Researcher: The target is ribosomal protein S8 from Cryptomonas: MNNKYFLNLSNSLKASKYNKPAIIKIRYSKKSLDVLSILLKEGYIRGYFIDNCTVTKYICILVKYIDDHNLLNIKTLNLNKQRTYLSVTKLKTHFTAFDLLILSTKKGIMSHLNAINLNIGGFPIINII

The starting nanobody, numbered sequentially rather than by an antibody scheme, is: EVQLVESGGGLVRAGGSLRLSCAASLRSSSIIIYAMGWFRQDPGKEREFVAAIRWKSGDTSYPDSVKGRFTISKDNARNAVYLQMNNLKPEDTAVYYCAVKAYYSSSRPFPFYWGQGTQVTVSS

Modeller: However plausible, all structures and binding effects here are computed, not measured.

Researcher: If you tried G37→Y in the binder's CDR1, what outcome would you anticipate?

Modeller: A large predicted decline. Glycine only grazes target F98, and the variant has no reliable pose, perhaps because tyrosine cannot fit there.

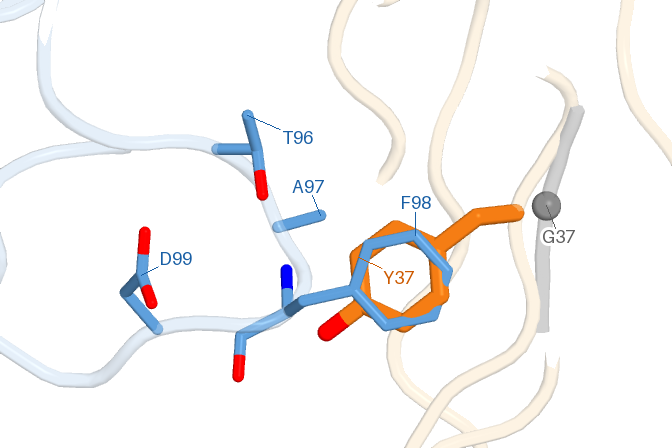
G37→Y overlaid near target T96 to D99, with the old residue gray, the new orange and the target blue. Here and below, any dashes link polar atoms that lie close in one sampled model; the text follows the consensus of the predictions, so the two can differ.

Researcher: Is binding diminished with I32→T, P109→Y and F112→V?

Modeller: No, it is predicted to be about the same, in a different pose. In CDR1, threonine loses isoleucine's contact with target I66. In CDR3, position 109 leaves target N73 for I38, K41 and E42, hydrogen-bonding to K41, while valine keeps the contact with target F98. The starting design remains the current lead.

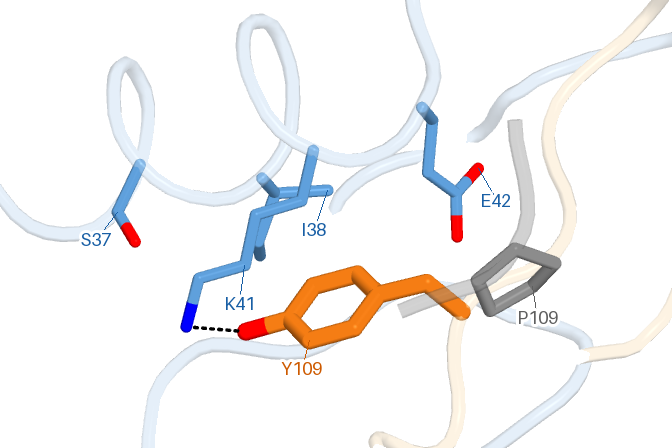
P109→Y near target I38, K41 and E42, with the old binder overlaid on the new pose.

Researcher: What is the expected affinity change for G37→Y with K101→D?

Modeller: A large predicted decrease, with no dependable pose. The CDR3 lysine lies against target F98 and hydrogen-bonds to its backbone, which aspartate is poorly equipped to do. But G37→Y is damaging alone, so aspartate's share is unknown.

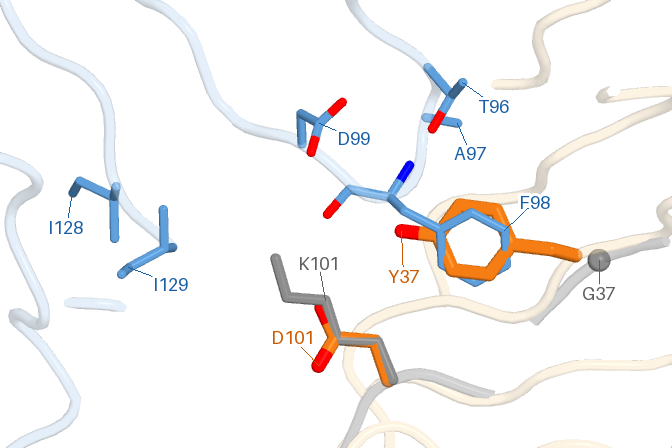
K101→D and G37→Y overlaid near target F98, D99 and I129.

Researcher: Would you expect Y103→F with F112→L, both in CDR3, to destabilise the complex?

Modeller: No, it is likely stabilised, and this becomes the current lead. Position 103 gives up its hydrogen bond to target Y44 but adds I66 and H69 to its contact with L71, a fairly greasy patch that may suit phenylalanine. Leucine still meets target F98. Binder R54 replaces Y34 in bonding to target Y44, and binder K56 and S57 engage target E42. Neither mutation can take sole credit.

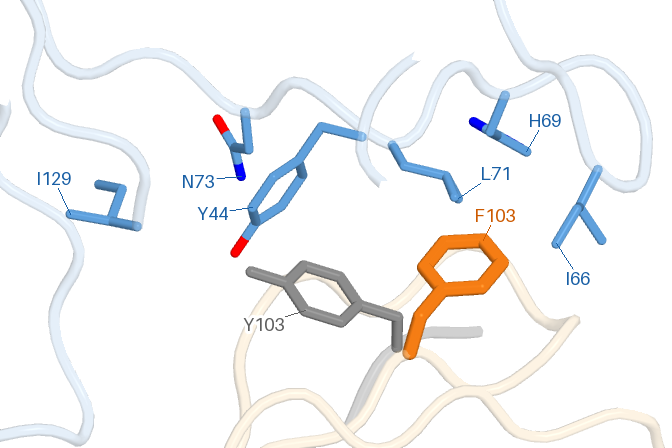
Y103→F among target Y44, I66, H69 and L71.

Researcher: Is I32→V an upgrade or a downgrade?

Modeller: A predicted sideways move, so it is not kept. Valine still reaches target I66, suggesting the extra carbon adds little.

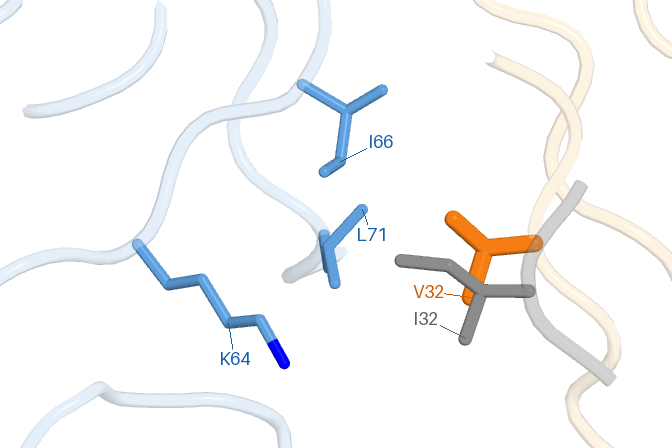
I32→V beside target K64, I66 and L71.

Researcher: What would you anticipate from D59→S, A99→F and F103→L?

Modeller: A steep predicted decline, with no trustworthy pose. In the current lead, CDR2's D59 touches target L113 near the like-charged E42, CDR3's A99 meets target F98, and F103 covers the I66 patch. Crowding at 99 is plausible, but the effects cannot be separated.

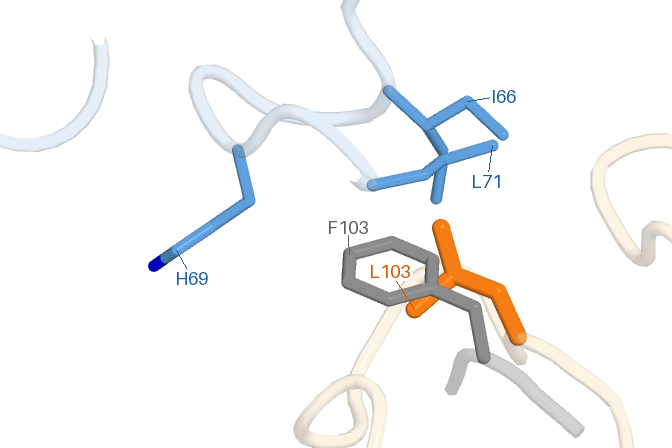
F103→L near target I66, H69 and L71.

Researcher: Do R54→V and F103→R diminish binding?

Modeller: Yes, greatly, in the prediction, and the pose changes. R54 in CDR2 forms a salt bridge with target E42 and hydrogen-bonds to Y44 and the backbone of A97 and D99. Valine can do none of that and merely brushes A97. Arginine at 103 finds no lasting contact, so both changes may hurt.

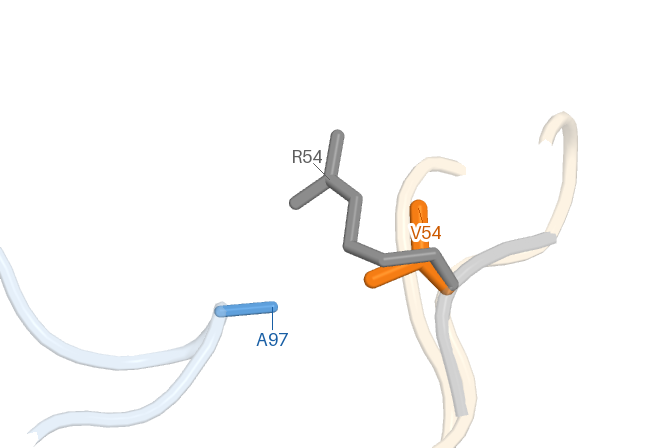
R54→V near target A97, with the old binder overlaid on the new pose.

Researcher: How is affinity expected to change with R54→Y, S61→F and S105→K?

Modeller: It is predicted to fall sharply, and no pose is convincing. Besides R54's network, this puts at risk CDR2 S61's hydrogen bond to the target A97 backbone and CDR3 S105's contact with target D67. Losing arginine is a reasonable suspect, though not isolated.

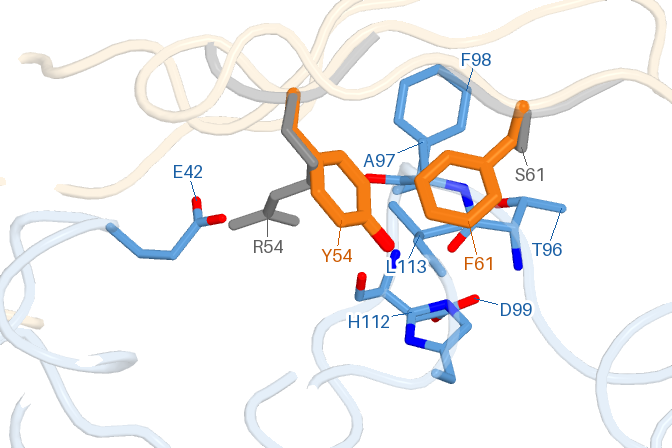
R54→Y and S61→F overlaid near target E42, A97, D99 and L113.

Researcher: Would A52→M with L112→M destabilise the complex?

Modeller: Yes, it is likely much less stable. Both methionines keep touching target F98, and the one in CDR2 adds L113. Binder K101 gains a salt bridge with target D99, but R54 loses its Y44 bond and A97 packing. Extra bulk at 52 may displace that arginine.

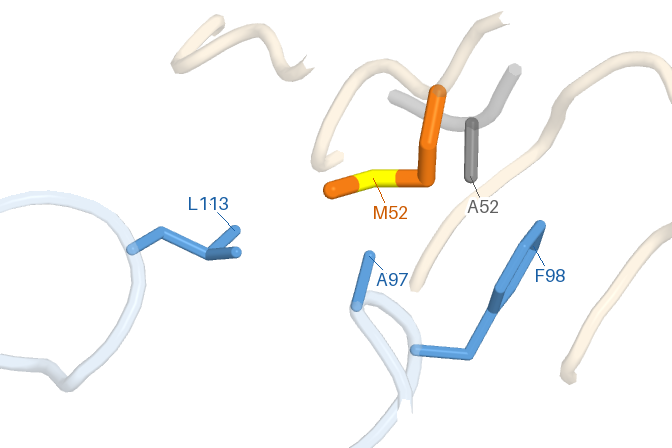
A52→M against target A97, F98 and L113.

Researcher: Upgrade or downgrade for S61→N?

Modeller: A major predicted downgrade. Serine rests on target T96 and A97 and bonds to the A97 backbone, whereas asparagine touches only L113, possibly a poor partner for an amide. Binder R54 and S57 also lose hydrogen bonds to target Y44 and E42, respectively.

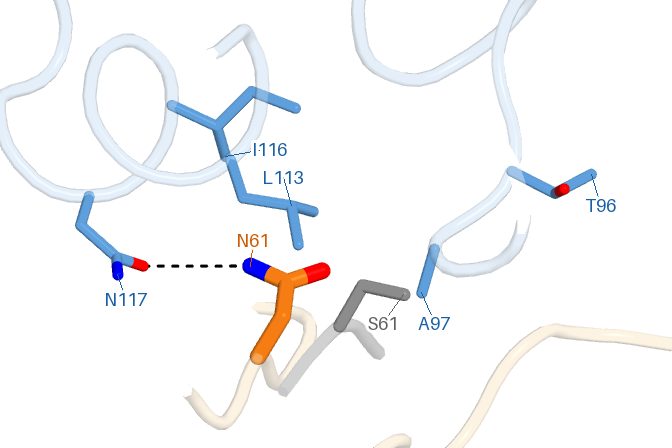
S61→N near target T96, A97 and L113.

Researcher: If you tried D59→R, what would you anticipate?

Modeller: A large predicted decline, with no credible pose. Reversing a negative charge near target E42 sounds helpful, and the contacts do not explain the result. Arginine may be too long beside target L113, or repel binder R54.

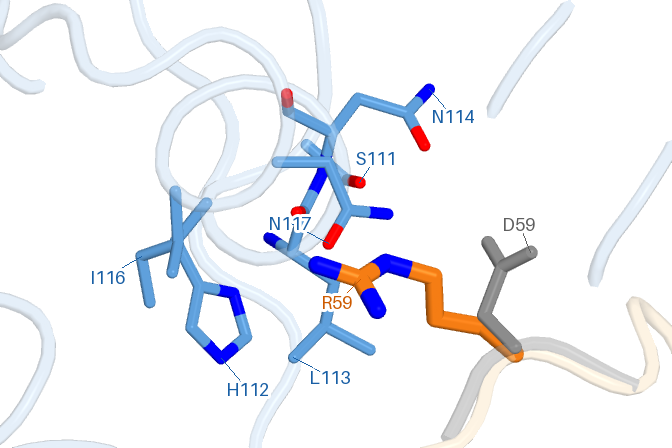
D59→R overlaid near target H112, L113 and N114.

Researcher: Does Y34→Q in CDR1 diminish binding?

Modeller: No, binding is predicted to improve, giving a new current lead. Tyrosine leans on target Y44, while glutamine only skims Y44 and L71. Binder R54 gains packing against target E42 and a bond to the F98 backbone, though binder F49 and A52 shed some contacts. Removing the ring may let R54 settle better.

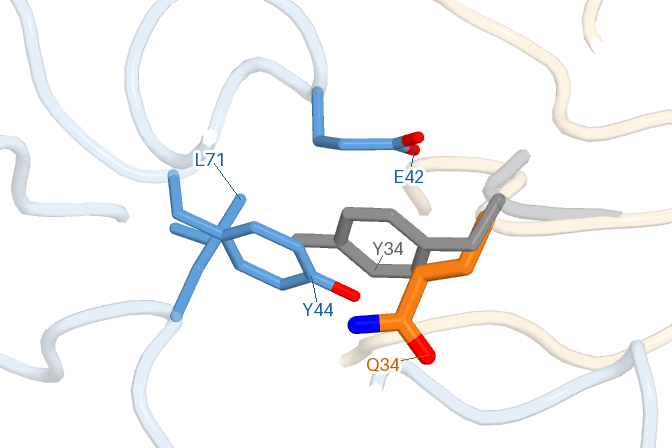
Y34→Q near target E42, Y44 and L71.

Researcher: What affinity change is expected for A99→W?

Modeller: A large predicted decrease. Tryptophan still touches target F98, but binder A35 and A52 no longer do. A big ring probably pushes F98 from its seat, consistent with the earlier trial containing A99→F.

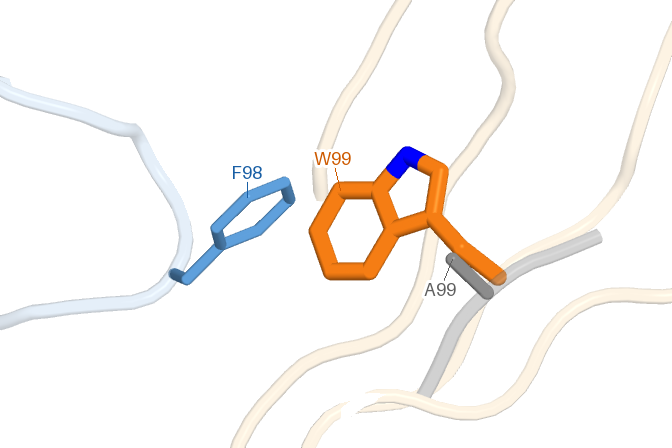
A99→W beside target F98.

Researcher: Would you expect K56→V, S61→L and S105→W to destabilise the complex?

Modeller: No, it is likely stabilised, and all three enter the current lead. In CDR2, valine keeps lysine's contacts with target E42 and G43. Position 61, by now touching target L113, adds A97 and I116, a nonpolar surface that may suit leucine better than asparagine. Tryptophan trades target D67 for H69, and binder T60's backbone bonds to target N117. The credit cannot be divided.

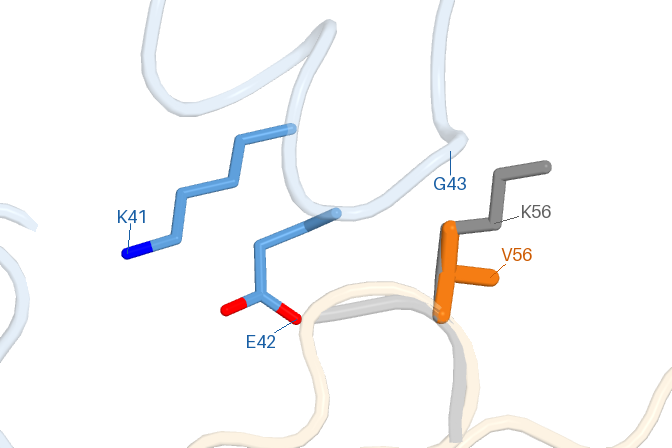
K56→V near target K41, E42 and G43.

Researcher: Is K101→I an upgrade or a downgrade?

Modeller: A severe predicted downgrade. Isoleucine keeps the packing on target F98 but forfeits the current lead's salt bridge with D99, and binder R54 loses its F98 backbone bond. Lysine seems to supply both a greasy stem and a useful charge.

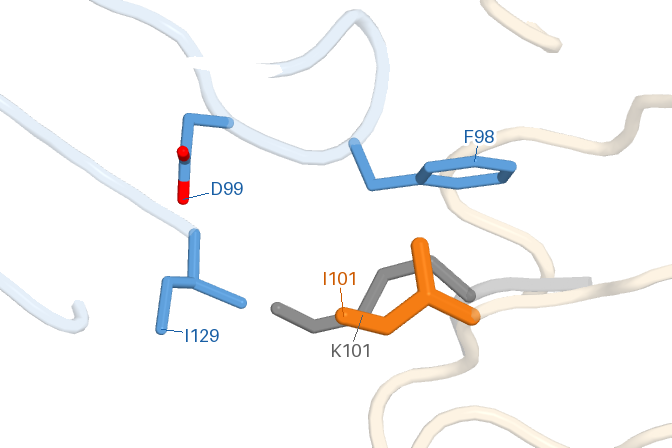
K101→I near target F98, D99 and I129.

Researcher: What would you anticipate from I32→S with V56→K?

Modeller: Essentially no predicted change, so the current lead stays. Serine only brushes target I66 and L71. Lysine keeps the contacts with target E42 and G43, though near the like-charged K64, and binder Q34 bonds to target Y44. Unless effects cancel, this suggests the earlier gain owes more to L61 or W105 than to V56.

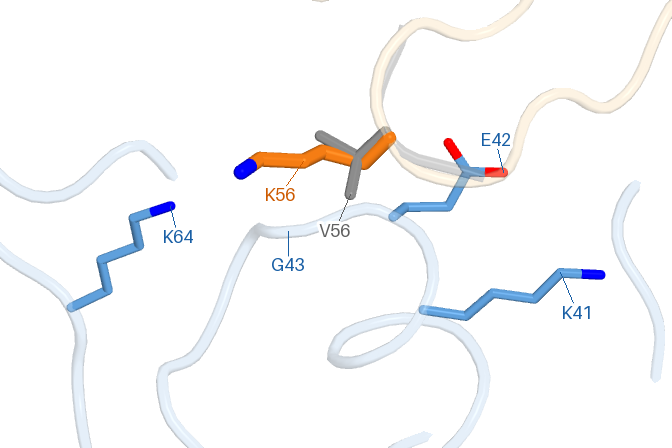
V56→K near target E42, G43 and K64.

Researcher: Which design is best overall?

Modeller: The one carrying Y34→Q, K56→V, S61→L, Y103→F, S105→W and F112→L, predicted to bind far better than the start, with a confidently modelled interface: EVQLVESGGGLVRAGGSLRLSCAASLRSSSIIIQAMGWFRQDPGKEREFVAAIRWVSGDTLYPDSVKGRFTISKDNARNAVYLQMNNLKPEDTAVYYCAVKAFYWSSRPFPLYWGQGTQVTVSS

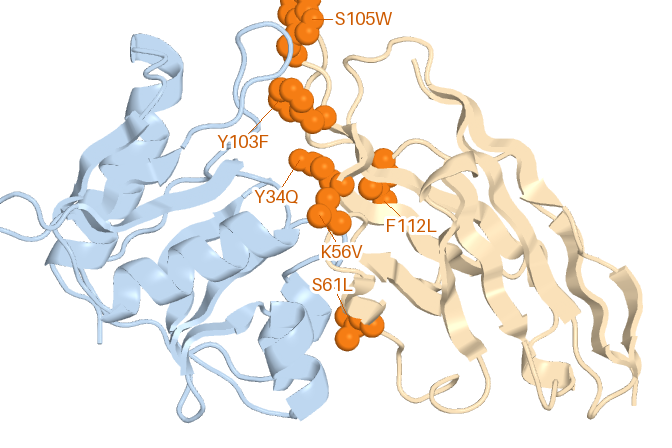
The final complex, target pale blue and binder pale orange, with changed side chains as orange spheres.

Researcher: What does this target want from a binder?

Modeller: The predictions favor a snug seat for target F98, made from small A35, A52 and A99 alongside F39 and L112. They favor arginine at 54, reaching target E42, Y44 and the A97 to D99 backbone, and lysine at 101, pairing with target D99. Glutamine is preferred to tyrosine at 34.

With less certainty about individual roles, they favor leucine at 61 against target L113 and I116, and aromatics at 103 and 105 around target H69. Positions 32 and 56 appear tolerant. Avoid bulk at 37, 99 and probably 52, asparagine at 61, losing either key positive charge, and arginine in place of D59, which in the final model pairs with target K41.